# Substitutions in a minibinder against an FAD-binding FR-type domain protein

The target is an FAD-binding FR-type domain-containing protein from Nitrospirota.

Target sequence: MAVAKTARVVGTAKMGPDTLLLDLVAAEPLGFVGGQYLILDSRIVLPSGKAIKRAYSLITSDAEQVRFQLAVKRIPDGPGSAFIHGLEAGMDISFSGPWGKFLPPEGASGSTLILATDTGITAALGFMHAIRFAPLLPETVLIWLRASPDYFLPEEFVRERIPADCGEVKIEVIPGIGHPERVLHARAILRQMMARGGLAQVFIAGDGAVNQALLDDLVVAGLPVSNDNVESFFNMPKKSA

Starting binder sequence: MVTVEELKEQVEDFLYEEYNNPSTRRKMYLALADVADAKSKEEVLSYLEEFLEQFDKDLDEFYNYLQ

The predicted pose of the binder on its target:
């Protein structure tokens, strides 16, 4: 077995019907920047011989490299998610990472929009708690769009975890994942924010179909677009020939 | 004829070159973790094929990259 990184579960909390919050202590400092994620190895081996693995964004500050939290949503047909939801204090997890390019740029300035859909809120929380992002918080708007009022993490938990310096927070329900009007609702919200004027940059995490449509709108508007502005968690558009 | 480790490197280069973008990156890293665990060339290619199928692609994309 390749050398795997490990962490000890030191606490758990249920955050609604399908979400578990894990408190973890890494065996070694993680070395992450807020916005990055870990890939947990469930050690559940499929008939193909492949172990089931899941990616989870770090939701706590990169000022702390040993103690951290992950929020885990149950996926109905996912035995790896069911295993991870069974974790209790005293158990160990194996993982790789940190991974990901969704990172606050160094030296950025100006009005910033962070728009997260559904579980993408976890990348947004980690991103906003990055040491290098702190100067941007007073001019930052966070928008969290979710499939239902009780989706994933409780609204009050998220509001308490958003840095106090964040300039504006909007949490709204939009049509559910896969709904034909969902992308239109998300685009309308982005366009309202762009119409205010003065945005220097936009960061987007979550639903891949929403992300693609919003990236298209950013290009049309002439706002900066890079591979580091977007993190798609699920519902990725298919690549065309 | 390549070794298993050489094939893994070719797959890694392919994935980083073609799938390291916002719409694919998170799934790419999961695929890289699976490929790293593979014990045979057959497993490497099977795991790559499963990844490519998520994007309506097949192994021909990889073989064309190698040419």
């Amino acid at each position: 077995m390749a050398v795997a990184k490990t962490a000890r579960v030191v606490g758990t909390a249920k955050m609604g019907p399908d979400t578990l919050l894990l408190d973890l202590v890494a065996a070694e400092p993680l070395g992450f920047v807020g916005g990055q994620y870990l890939i947990l190895d469930s050690r559940i081996v499929l008939p193909s011989g492949k172990a089931i693995k899941r990616a989870y964004s770090l939701i706590t500050s990169d000022a702390e490299q040993v103690r951290f939290q992950l929020a885990v949503k149950r996926i109905p047909d996912g035995p790896g998610s069911a295993f991870i939801h069974g974790l209790e204090a005293g158990m160990d997890i194996s993982f790789s990472g940190p991974w990901g390019k969704f990172l606050p740029p160094e030296g950025a300035s100006g009005s910033t929009l962070i728009l997260a859909t559904d579980t993408g809120i976890t990348a947004a929380l980690g991103f906003m708690h990055a040491i290098r992002f702190a100067p941007l918080l007073p001019e930052t708007v966070l928008i969290w769009l979710r499939a239902s009022p009780d989706y994933f993490l409780p609204e009050e938990f998220v509001r308490e975890r958003i840095p106090a310096d964040c300039g504006e927070v909007k949490i709204e329900v939009i049509p559910g994942i896969g709904h034909p009007e969902r992308v239109l609702h998300a685009r309308a919200i982005l366009r309202q924010m762009m119409a205010r004027g003065g945005l220097a940059q936009v960061f987007i995490a979550g639903d891949g179909a929403v992300n693609q449509a919003l990236l298209d709108d950013l290009v049309v508007a002439g706002l900066p677009v890079s591979n580091d502005n977007v993190e798609s968690f699920f519902n990725m558009p298919k690549k065309s020939a | 004829m390549v070794t298993v480790e050489e094939l893994k490197e070719q797959v890694e280069d392919f994935l980083y070159e073609e799938y390291n973008n916002p719409s694919t990156r998170r799934k790419m890293y999961l695929a890289l973790a699976d490929v790293a665990d593979a014990k045979s060339k057959e497993e490497v290619l099977s795991y790559l094929e499963e990844f490519l199928e998520q994007f309506d692609k097949d192994l021909d994309e990889f073989y064309n990259y190698l040419q």

All structures and changes in binding here are predicted rather than measured.

1. The interaction made by the Y29→H variant is predicted to gain strength over the starting binder. Both rings, on the binder's second helix, lie against target W99, but histidine also hydrogen-bonds to target Y37. The smaller ring probably places a polar atom where the target can use it. This variant becomes the parent sequence, on which further substitutions are made.

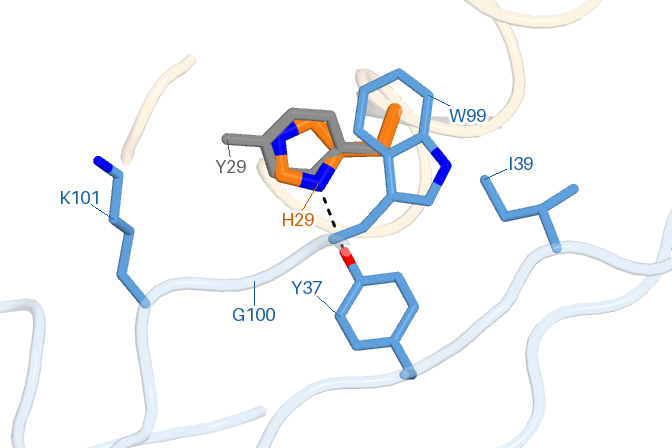
Y29→H near target Y37, W99 and K101, with the old side chain gray, the new one orange and target residues blue. Dashes in these pictures mark polar contacts in a single prediction; only those that persist from model to model count as bonds in the text.

2. With E5→Y + N21→E + A33→M + Y47→I, predicted binding suffers badly. In the parent, binder A33 sits against target I39 and K53, and binder Y47 against target K50. The variant has no reliable bound structure, so the cause cannot be traced. The parent sequence stays.

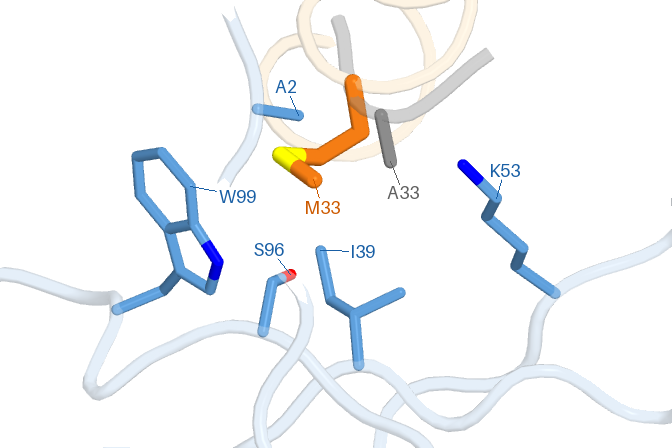
A33→M near target I39, K53 and W99.

3. Modelled binding after F55→Y improves. Either ring, on the binder's third helix, only grazes target K239, so the contacts do not explain what the added hydroxyl contributes. Y55 joins the parent sequence.

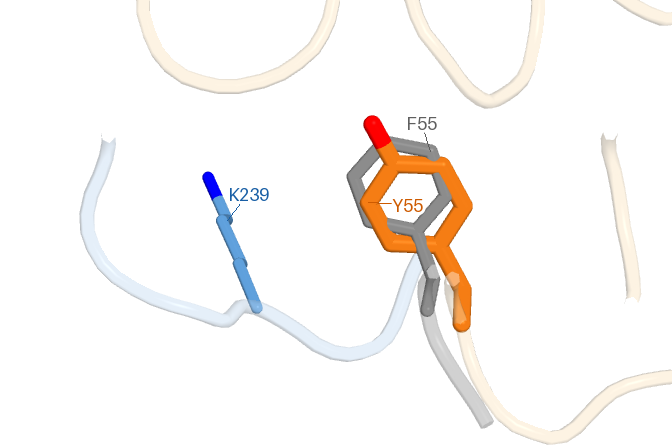
F55→Y beside target K239.

4. After R26→Y, the binder is expected to bind far more loosely. Arginine, on the second helix, rests on target F233; tyrosine also reaches Y37, A55 and M236. Meanwhile, binder K27 and L30 lose contact with target M236 and K53, respectively. The site may prefer a flexible, charged side chain despite the extra packing. R26 is kept.

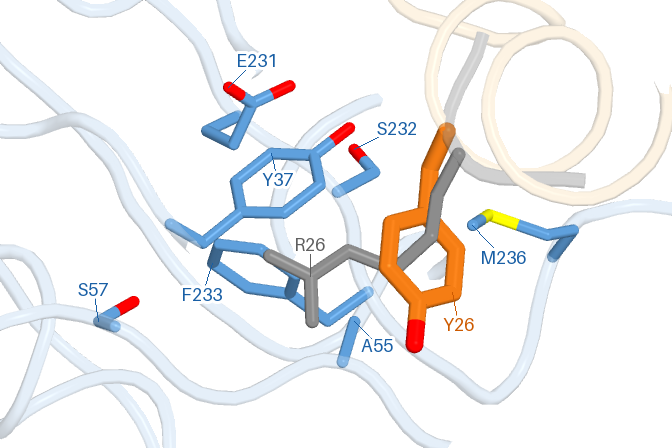
R26→Y near target Y37, A55, F233 and M236.

5. Note on P22→E + A36→G: predicted binding goes down. Binder P22, in the loop before the second helix, lies against target N227 and V230. Glutamate hydrogen-bonds to target S232 and the N227 backbone, while glycine at 36 nearly loses contact with target M1. Both substitutions add flexibility, which may outweigh the new bonds. Neither is kept.

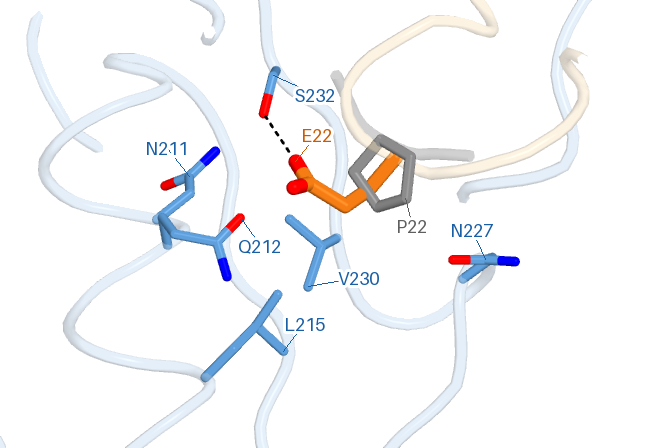
P22→E near target L215, N227, V230 and S232.

6. The S23→G variant is computed to bind more weakly than the parent sequence. This loop serine only skims target M236, P237 and K239, and glycine skims M236. Nearby, binder R25 loses its salt bridge to target D228, perhaps because the loop loosens. The parent is unchanged.

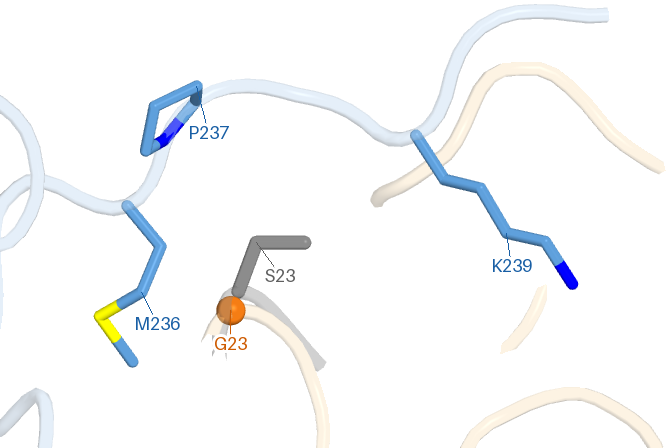
S23→G near target M236, P237 and K239.

7. With H29→L + L30→I, modelled binding suffers greatly. Leucine at 29 touches target Y37 and W99 but cannot make histidine's hydrogen bond. Isoleucine at 30 keeps target I39 and gives up K53. The missing bond is a plausible cause, though the pair is not separated here. Both are dropped.

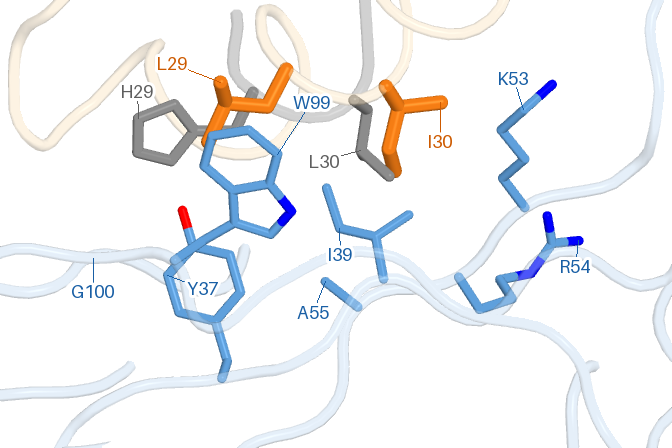
H29→L + L30→I near target Y37, I39, K53 and W99.

8. Predicted binding after A33→F deteriorates sharply. Alanine, on the second helix, fits against target I39 and K53. Phenylalanine additionally meets target A2, D41, F95 and S96, while binder Y47 loses its hydrogen bond to the target G49 backbone. The ring probably crowds a space suited to a methyl group. A33 remains.

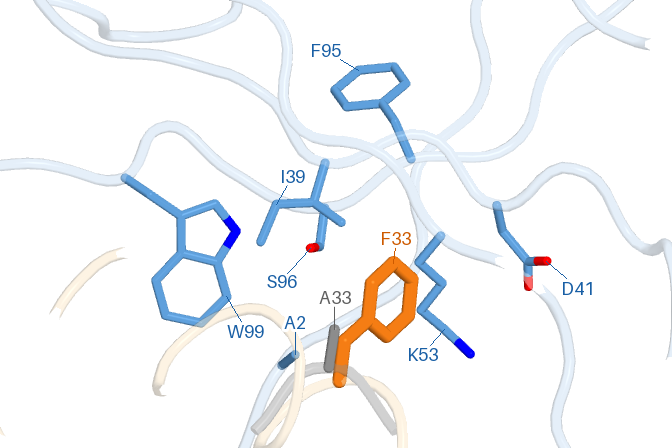
A33→F near target I39, D41, K53, F95 and S96.

9. After A36→S, the binder is expected to bind much as before. Serine, late in the second helix, keeps alanine's contact with target M1 and adds a hydrogen bond to the A2 backbone. A bond to a chain end may gain little over one to water. The parent sequence stands.

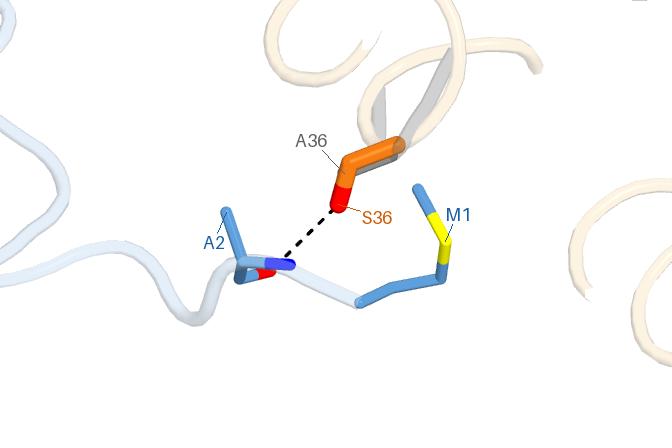
A36→S beside target M1 and A2.

10. Note on Y19→W + R26→I: computed binding goes down. Neither ring at loop position 19 holds a steady target contact. Isoleucine at 26 extends the packing from target F233 to Y37, A55 and M236, as tyrosine did, and binder R25 trades target D228 for E231. Losing arginine may again matter, although W19 could contribute. Neither is adopted.

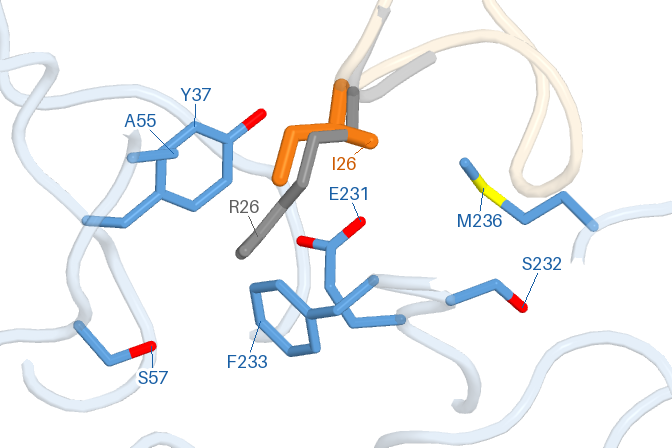
R26→I near target Y37, A55, F233 and M236.

11. The interaction made by the D34→A variant is predicted to lose much of its strength. Aspartate, on the second helix, forms salt bridges with target K50 and K53; alanine merely touches K50. These lysines appear to need a negative partner here. D34 stays.

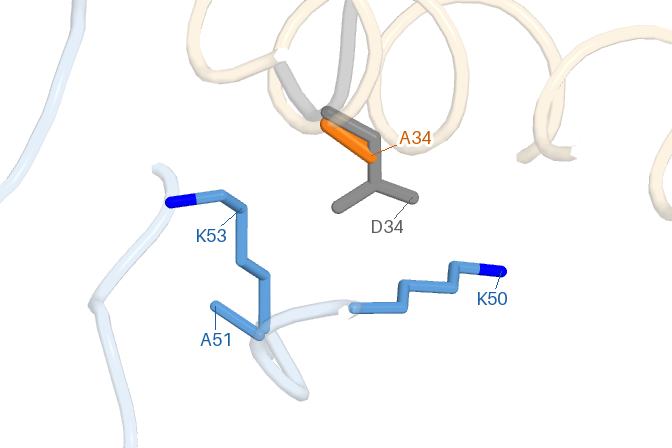
D34→A beside target K50 and K53.

12. With N20→D + L30→I, predicted binding improves. The loop asparagine hardly reaches target N227, whereas aspartate forms a salt bridge with target K101. This may offset the positive charge of binder R25, which now lies against that lysine. Isoleucine at 30 again keeps target I39 and loses K53. The bridge is an attractive explanation, but is not isolated. Both enter the parent sequence.

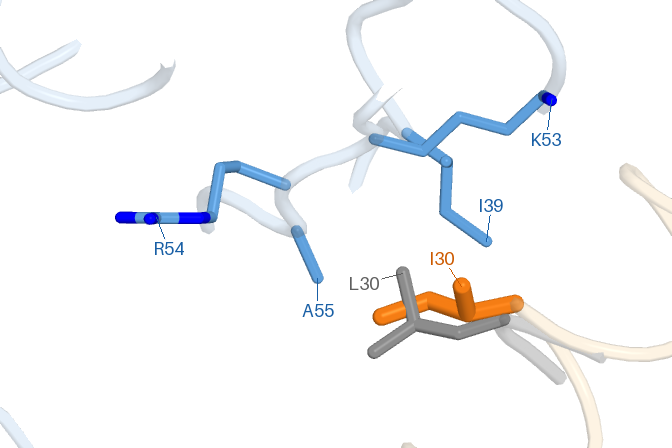
L30→I near target I39, K53 and A55.

13. Modelled binding after K39→L deteriorates greatly. Neither residue at this binder loop position makes steady contact with the target, so the interface offers no explanation. An effect on the binder's fold or charge is possible. Binder K39 is retained.

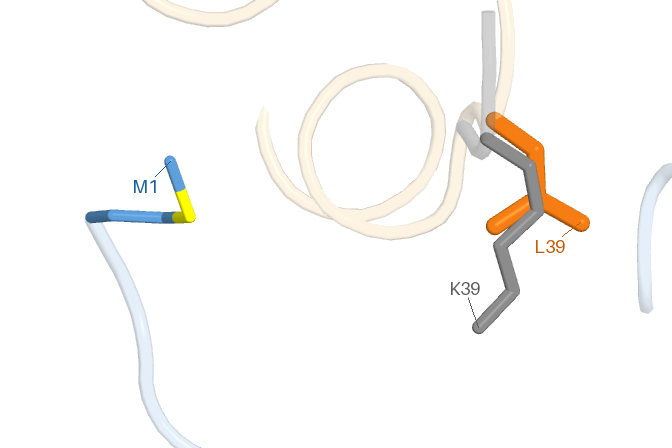
Binder K39→L, shown with target M1.

14. After S23→G + A36→S + Y47→W + D58→T, the binder is expected to bind more tightly. On the third helix, tyrosine at 47 touches target K50; the broader tryptophan covers S48, G49 and K50 and hydrogen-bonds to the S48 backbone. S36 bonds to the target A2 backbone, G23 largely withdraws from target M236, and position 58 stays without steady contact. On an earlier parent, G23 alone was unfavorable and S36 neutral, which suggests a role for W47 without proving it. All four join the parent sequence.

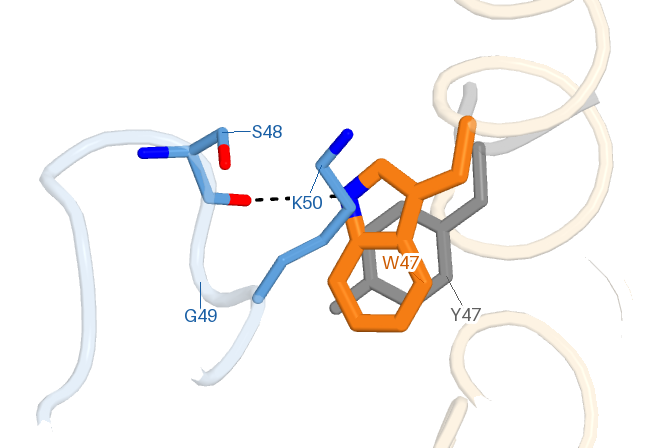
Y47→W beside target S48, G49 and K50.

15. Note on D20→N + H29→Y: predicted binding goes down steeply. These reversions remove the salt bridge to target K101 and the hydrogen bond to target Y37, although tyrosine still lies against Y37 and W99. The result agrees with trials 1 and 12, without dividing the loss between the positions. D20 and H29 remain.

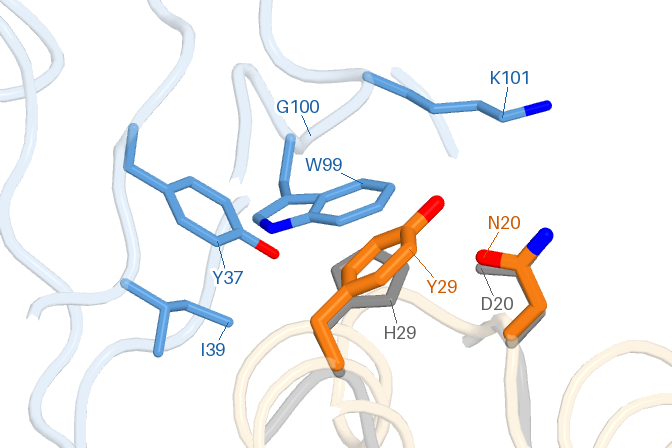
D20→N + H29→Y near target Y37, W99 and K101.

16. The R25→N + E50→Q variant is computed to bind far more weakly than the parent sequence. In the parent, binder R25 on the second helix pairs with target D228, and binder E50 on the third with target K50. Neutral amides cannot form these salt bridges, but the variant yields no dependable complex to inspect. Neither is kept.

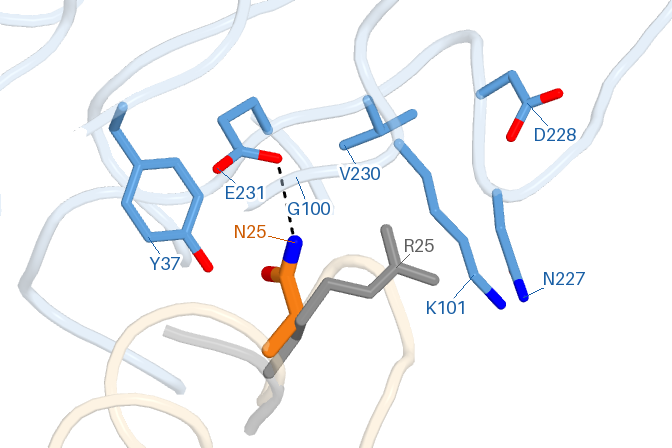
R25→N near target K101, N227 and D228.

17. With N21→F + R26→K + D34→Q + V35→I, modelled binding suffers heavily. Lysine at 26 preserves the salt bridge that arginine now makes with target E231, but leaves F233. Glutamine at 34 touches target K53 without aspartate's salt bridge, echoing trial 11. Position 21 still grazes target N227, and 35 still touches target M1. No single cause is isolated, and the parent stays.

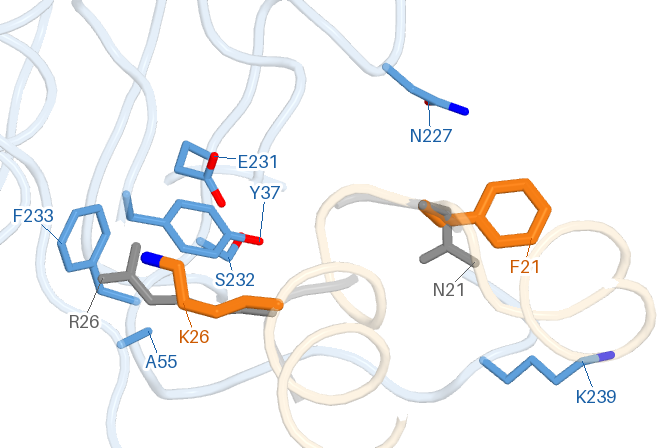
N21→F + R26→K near target Y37, N227, E231 and F233.

The best design comes from trial 14 and is predicted to bind far better than the starting binder. It carries N20→D + S23→G + Y29→H + L30→I + A36→S + Y47→W + F55→Y + D58→T.

Final binder sequence: MVTVEELKEQVEDFLYEEYDNPGTRRKMHIALADVSDAKSKEEVLSWLEEFLEQYDKTLDEFYNYLQ

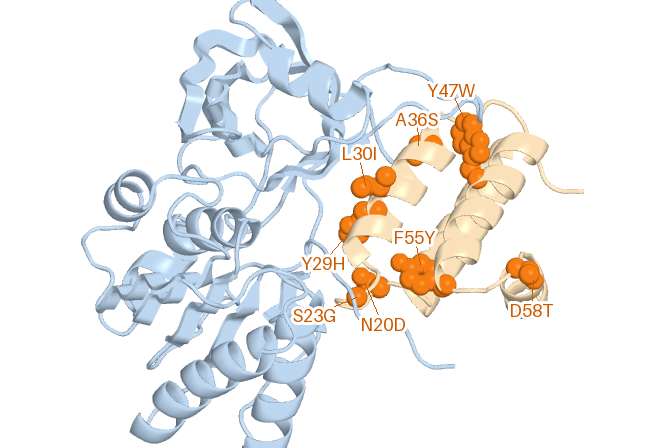
The final complex, with the target pale blue, the binder pale orange and side chains that differ from the start as orange spheres.

For this target, the predictions favor a binder whose second helix carries most of the interface, with matched charges around a closely fitted center. That center has histidine at 29 for target Y37 and W99, leucine or isoleucine at 30 against target I39, and a small residue at 33. An acid at 34 faces target K50 and K53, while arginine at 26 meets target F233 and E231.

With less certainty, because these positions changed only in combinations, the predictions favor aspartate at 20 for target K101, proline at 22, arginine at 25 for target D228, tryptophan at 47 over the target S48–K50 loop and glutamate at 50 for target K50. Binder K39 and Y55 are also preferred, for reasons the contacts do not reveal.

The substitutions to avoid are a bulky ring at 33, a neutral residue at 34, uncharged packing in place of R26, and anything at 29 that gives up the hydrogen bond. More contact alone does not ensure better predicted binding.